Mutations in a minibinder against Dymeclin

Dymeclin target sequence: MVLEIINSCLSSGLQSNPHLIYSLLYQRNLFSAFRGHPTFQDIIQNIDTLLAFFSSRLEHLGANPSPGSVLQAIKDGSMVFKKEKLKV

Starting binder, 70 residues: SLEKEKGAEFMAGFIRYYLIANPGSREELERMKKRIEEQLKEAEKKYSEDDPVVLLYKMAIKIIEERIAQ

In silico complex, binder last:
Amino acid sequence: MVLEIINSCLSSGLQSNPHLIYSLLYQRNLFSAFRGHPTFQDIIQNIDTLLAFFSSRLEHLGANPSPGSVLQAIKDGSMVFKKEKLKV
Amino acid sequence: SLEKEKGAEFMAGFIRYYLIANPGSREELERMKKRIEEQLKEAEKKYSEDDPVVLLYKMAIKIIEERIAQ
Repeated sequence: MVLEIINSCLSSGLQSNPHLIYSLLYQRNLFSAFRGHPTFQDIIQNIDTLLAFFSSRLEHLGANPSPGSVLQAIKDGSMVFKKEKLKV
Repeated sequence: SLEKEKGAEFMAGFIRYYLIANPGSREELERMKKRIEEQLKEAEKKYSEDDPVVLLYKMAIKIIEERIAQ
């Protein structure tokens, strides 16, 4: 139940909540406790897929982008991200 | 451990977001709570009380309880 809800937020909620992606990008060290945990394998893999995609897009914003420009880049990336790259 | 607790709290934030975006009936919330309580009971057989899975499930139950009380 809980893991299904979290995965739904990652796959279906991308376009409706760029602040979740923002939090993933800037607080990724919080997931270290879950890495290697068998129960979280698919969720961590999905998070890492999202982080790789959005981190690559943020590199084009320079060294210290404003929160507003980061959120806009996340919104733009969410429109083109291919959800089939995530596990269900 | 504070790191495990902070990580579980961050993950539980997804449950809070989900419930705001998907307002459930009281009956639906009670069913969700019951299912998570069953999963917590099984997780407590496998993992210690400070395991991130156990912490996350306990936090999710509390979030649902808060929504039911509203």

The site was a mostly helical, largely hydrophobic surface. Binder helix 1 lay across target residues including Ile5, Cys9, Leu20, Phe31 and Phe34. Helix 2 met the target's Met1 and Val2, while helix 3 and the loop before it faced its His37 and Phe40. All structures, and the effect of every mutation on binding, were predicted by computation rather than measured.

The first mutant carried M32I, R35S, D51H and V53A, and its predicted binding was about that of the start, which remained the running best. On helix 2, Ile32 only grazed target Met1, while Ser35 still touched it. His51 in the loop preserved the hydrogen bond to target His37. Ala53 on helix 3 kept target Phe40 but gave up His37 and Thr39. These changes may have been minor or may have offset one another.

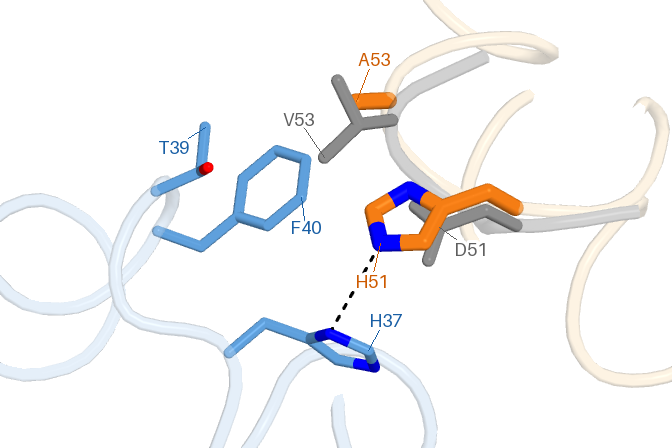
V53A and D51H beside target His37, Thr39 and Phe40, with old side chains gray, new ones orange and target residues blue. Throughout, dashed lines are the polar contacts of just the one model drawn; the text follows the consensus of the predictions, so the two can differ.

Computationally, the binder carrying E3Y, Q39L and V53F bound less favorably than the running best. Tyr3 on helix 1 lost the hydrogen bond to target Ser32, and Leu39 on helix 2 had no amide to bond with the target's Met1 backbone. Phe53 added target Leu3 to the valine's contacts, so the cost may have come from lost polar bonds or from crowding by the ring.

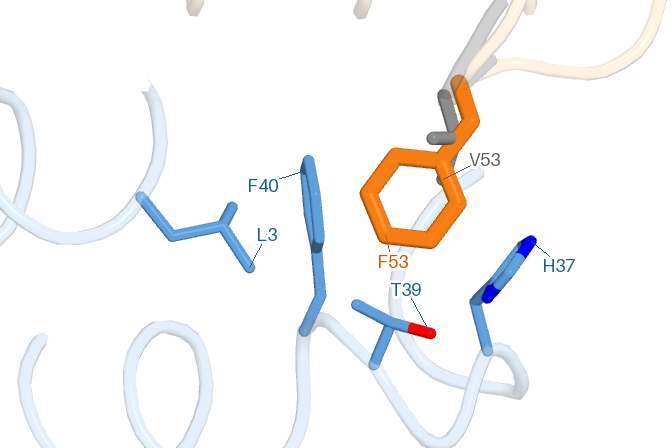
V53F with target Leu3, His37, Thr39 and Phe40.

For F10N, M11F, D51S and V53Y, modelled binding worsened greatly. Phe10 on helix 1 had spanned target Ser23, Leu24, Gln27, Leu30 and Phe31, whereas the small, polar Asn10 only bonded to Ser23 and touched Phe31. Phe11 reached target Ile43 and Ile47, Ser51 let go of target His37, and Tyr53 lost target Thr39. Uncovering the hydrophobic patch beneath Phe10 was one plausible cause.

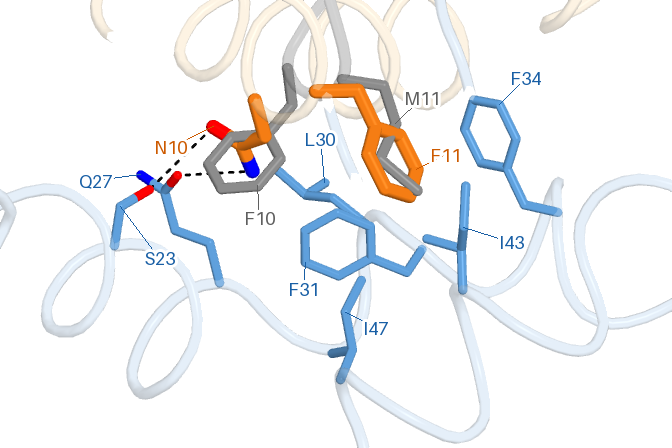
M11F and F10N with target Ser23, Leu30, Phe31, Phe34, Ile43 and Ile47.

Compared with the running best, the binder carrying V53A alone showed a gain in predicted affinity. The branched valine had pressed against target His37, Thr39 and Phe40. Alanine touched only Phe40, and the binder's neighboring Pro52 now met target His37. The smaller side chain perhaps let the start of helix 3 sit more comfortably against the target. V53A was carried forward.

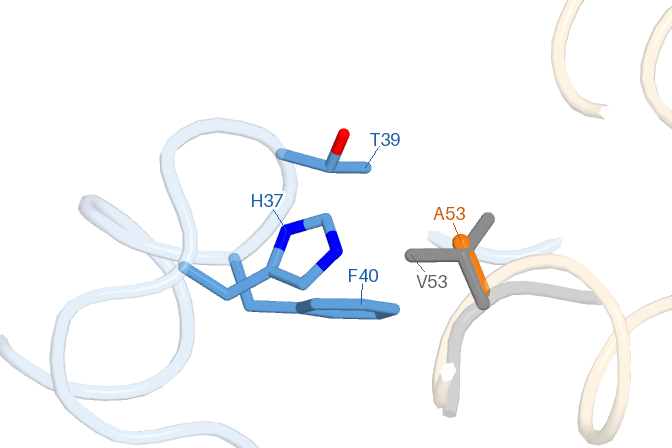
V53A with target His37, Thr39 and Phe40.

The mutant with K4F, M11Q, M32L and D51E, set against the new running best, was predicted to bind far worse. Met11 on helix 1 had rested on target Ile6 and Phe34. Gln11 instead placed an amide against target Phe31 and Phe40, where shedding its water was probably costly. Phe4 gained packing on target Ala33, and Leu32 and Glu51 kept their partners, but the bond from binder Glu3 to target Ser32 disappeared.

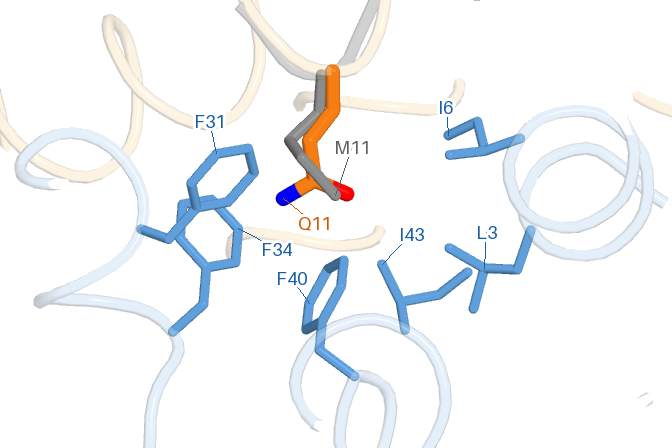
M11Q with target Ile6, Phe31, Phe34 and Phe40.

With Y18V, I36V and D51S, computed binding deteriorated. Val18 on helix 1 still touched target Ile5, but the shorter Val36 on helix 2 lost target Met1, keeping only Val2. Ser51 did not reproduce the aspartate's hydrogen bond to target His37, and binder Gln39 lost its bond to the target's Met1 backbone. Either region could have contributed to the decline.

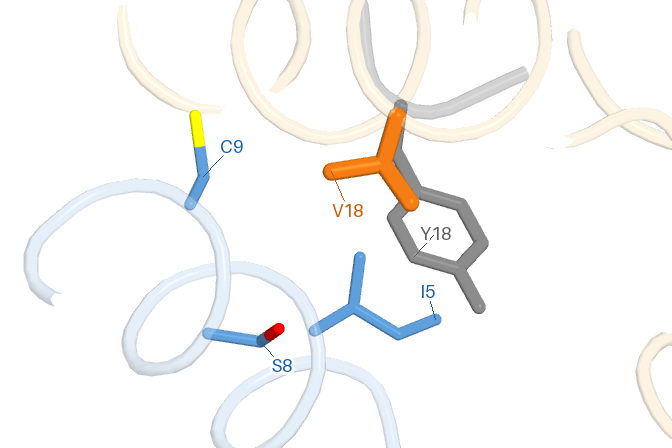
Y18V with target Ile5, Ser8 and Cys9.

Next came G7A, R35S, Q39S and P52A, which together hurt predicted binding. The new methyl of Ala7 on helix 1 settled on target Leu30 and Phe34, and Ser35 stayed on target Met1. Ser39, apparently too short, lost the glutamine's hydrogen bonds to the backbone of target Met1 and Val2. Ala52 retained target Phe34 but lost Ala33 and His37.

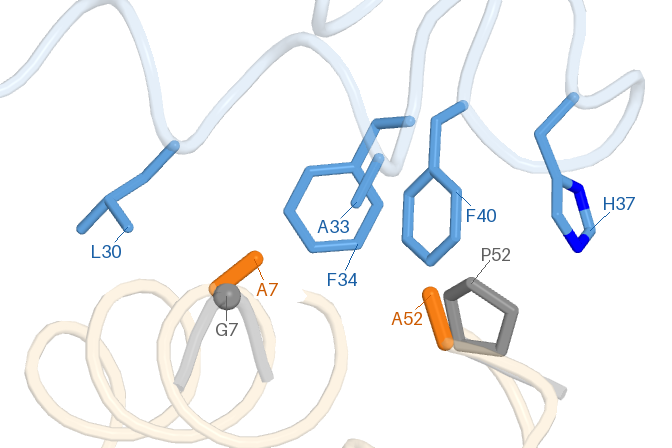
P52A and G7A with target Leu30, Ala33, Phe34 and His37.

In the model, the binder carrying F14Y, Y17P, A53V and I68L bound much less favorably than the running best. Tyr17 on helix 1 had covered target Cys9, Asn17 and Leu20 and bonded to Ser16. Pro17 kept none of this and, lacking a backbone NH, may also have distorted the helix. Tyr14 lost target Leu10, and Val53 undid the earlier favorable mutation. Position 68 on helix 3 made no lasting target contact before or after.

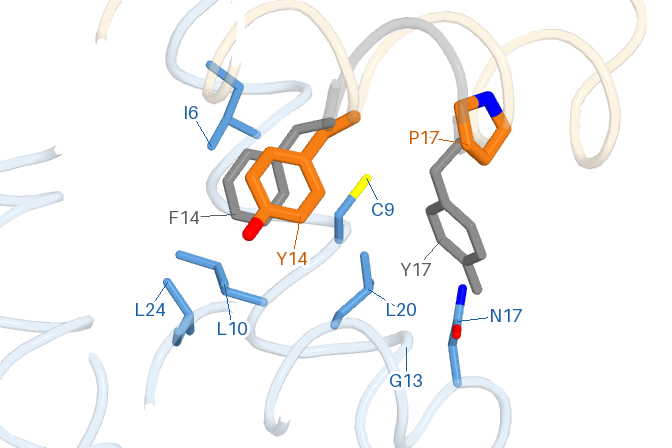
F14Y and Y17P with target Ile6, Cys9, Leu10, Asn17 and Leu20.

For E3L, P52R and A53L, the predicted consequence was weaker binding. Arg52 formed hydrogen bonds to the backbone of the target's Ala33 and Arg35, and Leu53 reached target His37 and Thr39 as valine had. However, Leu3 could not bond to target Ser32, and binder Gln39 came away from target Met1. The result was consistent with a preference for little bulk at position 53.

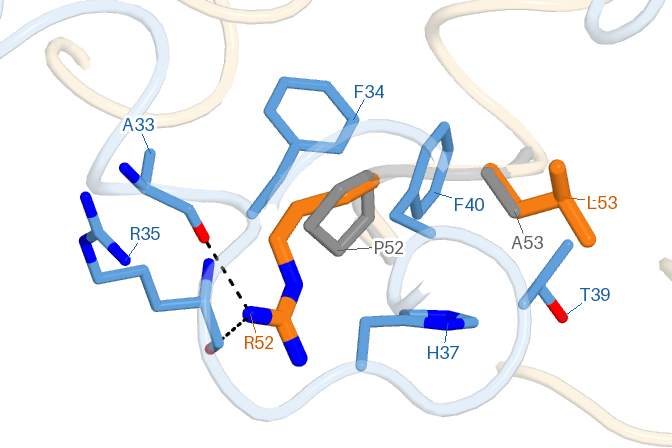
P52R and A53L with target Ala33, Arg35, His37, Thr39 and Phe40.

Relative to the running best, the binder carrying M11I, Y17I and Q39W showed a large loss of expected affinity. Ile11 kept the methionine's partners and added target Phe31. Ile17 merely brushed target Asn17, losing the tyrosine's broad packing and its bond to target Ser16. Trp39 lay on target Met1 and Val2 without bonding to their backbone. The losses at 17 and 39 seemed the likelier causes.

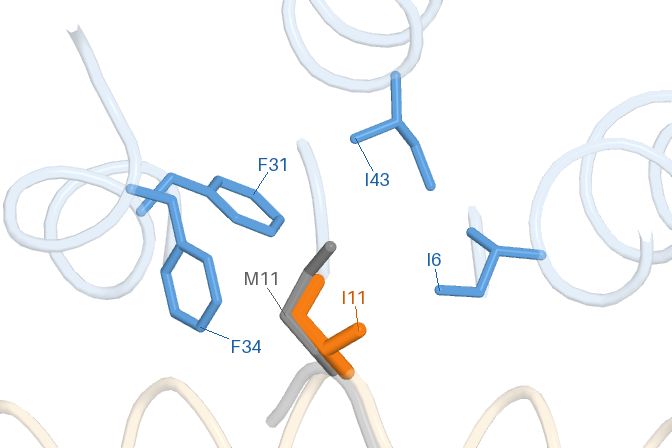
M11I with target Ile6, Phe31, Phe34 and Ile43.

The mutant with E3L, Q39A and L56V came out roughly equivalent to the running best in predicted binding and was not kept. Leu3 traded the bond to target Ser32 for packing on Leu30, and Val56 on helix 3 exchanged target Val2 for Phe34 while keeping Phe40. Ala39 lost steady contact altogether. The hydrogen bonds from positions 3 and 39 thus appeared dispensable, at least in this combination.

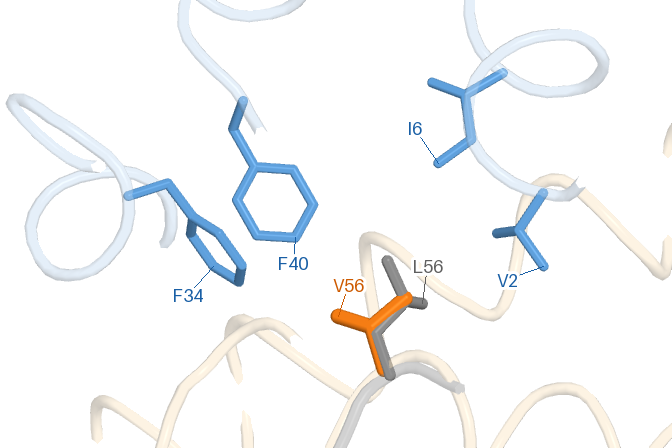
L56V with target Val2, Ile6, Phe34 and Phe40.

With Y57K, modelled binding held about steady, and the running best was unchanged. The tyrosine on helix 3 had leaned on target Val2, which lysine hardly reached. Binder Ile15 picked up contact with that valine, possibly compensating. An aromatic ring did not seem necessary at position 57.

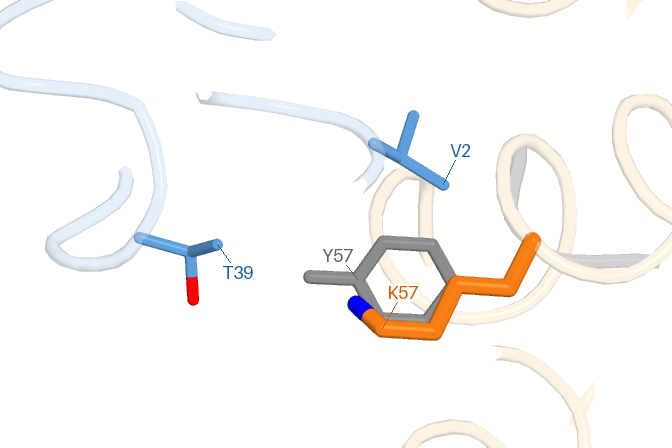
Y57K with target Val2 and Thr39.

Then came Y18V, L56W and Y57L, which badly hurt predicted binding. Trp56 added target Leu3 and Ile6 to the leucine's contacts, Val18 touched target Ile5 and Cys9, and Leu57 stayed on target Val2. Meanwhile, binder Met11 lost target Ile6 and binder Phe14 lost target Cys9. The bulky indole may have made its contacts at the expense of helix 1.

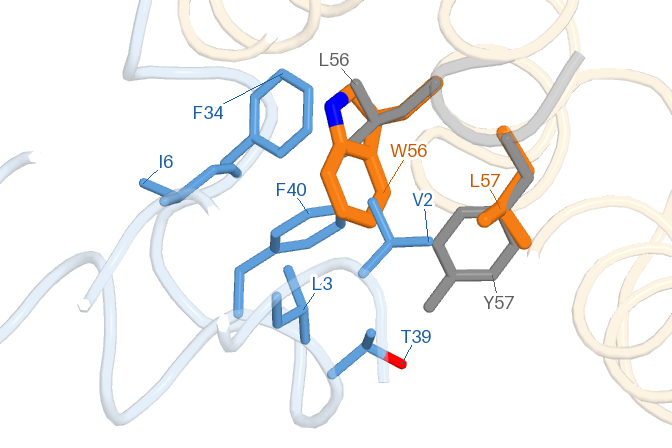
L56W and Y57L with target Val2, Leu3, Ile6 and Phe40.

Computationally, the binder carrying F14L, Y18Q and I36A bound more favorably than the running best. On helix 1, Leu14 kept only target Cys9 from the phenylalanine's broad footprint, while Gln18 extended from target Ile5 to Ser8 and Cys9. Ala36 largely withdrew from target Met1 and Val2. Binder Met11 now reached target Phe31, Ile43 and Ile47, suggesting that less bulk nearby let it sit deeper. All three mutations were carried forward, their separate effects unknown.

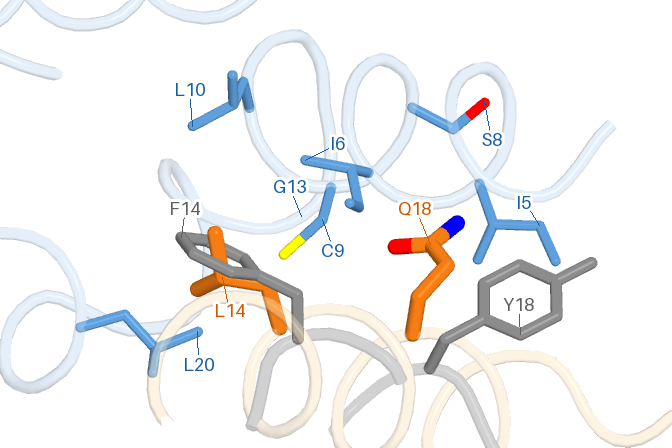
F14L and Y18Q with target Ile5, Ile6, Ser8, Cys9 and Leu20.

For E3H, G7A, M32I and P52A, predicted binding improved, and the set joined the running best. Glu3 had by then only skimmed the target, whereas His3 bonded to its Ser32 and rested on its Leu30. Ala7 filled space against target Leu30 and Phe34, and position 32 switched from target Met1 to Ile5. Ala52 kept target Ala33 and Phe34, leaving target His37 to binder Ala53. G7A, M32I and P52A had all appeared in mutants that brought no gain, so their value probably depended on context or had been masked.

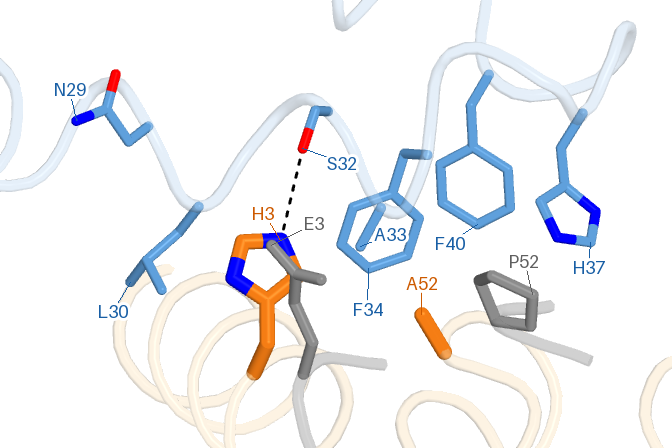
P52A and E3H with target Leu30, Ser32, Ala33, Phe34 and His37.

Against this running best, the binder carrying A60L showed a large loss of computed affinity. Alanine and leucine at this helix 3 position both touched target Val2, so the extra bulk found no new partner. On helix 1, Lys6, Met11 and Tyr17 lost target Leu30, Ile47 and Gly13, respectively. Leucine may have acted as a wedge in a space suited to a methyl group.

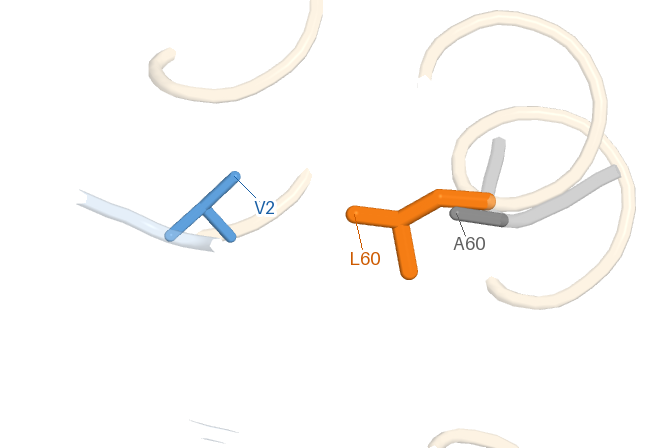
A60L with target Val2.

The I32F mutant was predicted to bind worse than the running best. Isoleucine on helix 2 had fitted against target Ile5, but the phenyl ring lay on target Met1 instead. Farther off, binder Ala52 lost target Ala33 and binder Ala53 lost target His37, suggesting that the larger side chain shifted how the binder sat.

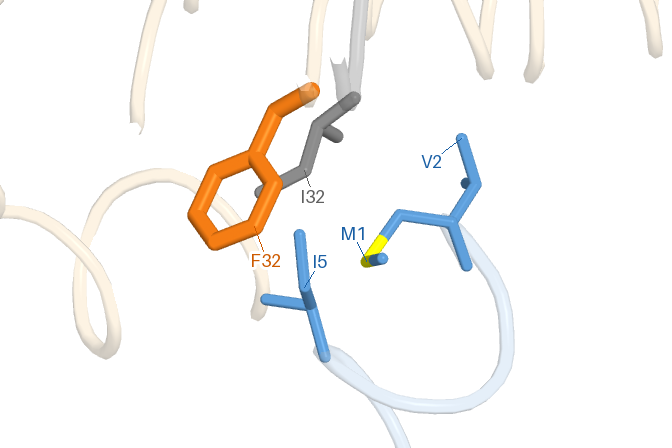
I32F with target Met1, Val2 and Ile5.

With L14Q, I15T and L56Y, modelled binding deteriorated sharply. Gln14 kept target Leu20 but lost Cys9. Ile15 on helix 1 had nestled against target Val2, Ile5 and Ile6, whereas Thr15 only grazed the isoleucines. Tyr56 left target Phe34 for Val2 and Ile6 while keeping Phe40. Polar groups on a hydrophobic face, a larger ring at 56, or both could have been responsible.

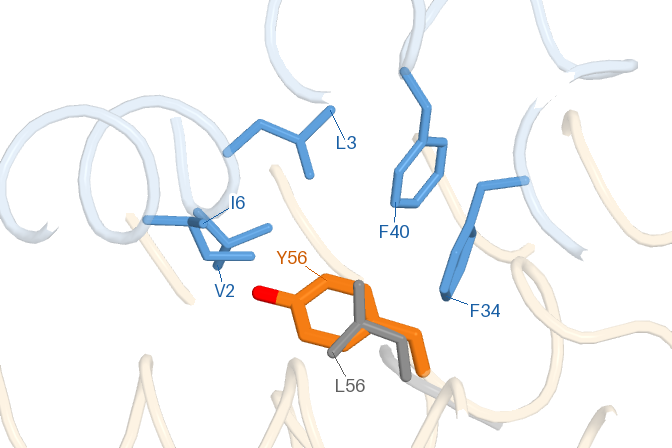
L56Y with target Val2, Ile6, Phe34 and Phe40.

The best design overall carried E3H, G7A, F14L, Y18Q, M32I, I36A, P52A and V53A. It was predicted to bind far better than the start, with a confidently modelled interface.

Final binder sequence: SLHKEKAAEFMAGLIRYQLIANPGSREELERIKKRAEEQLKEAEKKYSEDDAAVLLYKMAIKIIEERIAQ

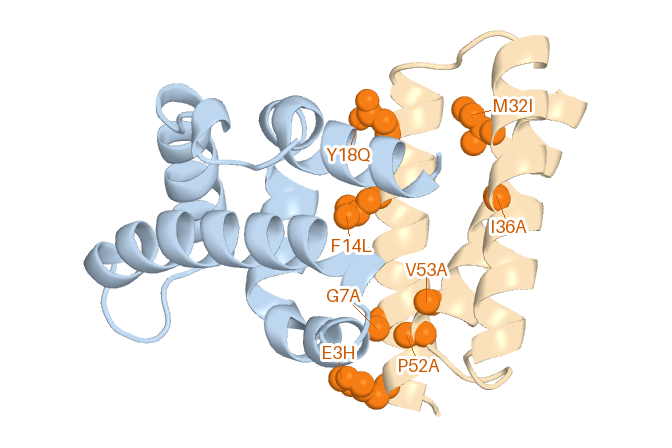
The final complex, with the target pale blue, the binder pale orange and side chains that differ from the start as orange spheres.

The predictions favored a binder whose helix 1 carried most of the interface. That meant an aromatic Phe10 over target Leu24 and Phe31, a flexible, nonpolar Met11 reaching target Ile43 and Ile47, aliphatic Leu14 and Ile15 along the target's first helix, and Tyr17 packing on target Leu20 while bonding to the backbone of target Gly13. Polar His3 and Gln18 suited the ends of this face, and Asp51 in the loop held target His37. These preferences came from combined mutations and remained tentative.

Single mutations gave the clearest guidance: the predictions favored alanine at 53 beside target Phe40, alanine at 60 against target Val2, and isoleucine over phenylalanine at 32, while 57 tolerated lysine. The changes to avoid were added bulk at 53 or 60 and, less certainly, large aromatics at 56, polar replacements at 10, 11, 14 or 15, serine at 51 and removal of Tyr17. Across this surface, side chains that fitted the available space generally fared better in the predictions than larger ones that touched more of the target.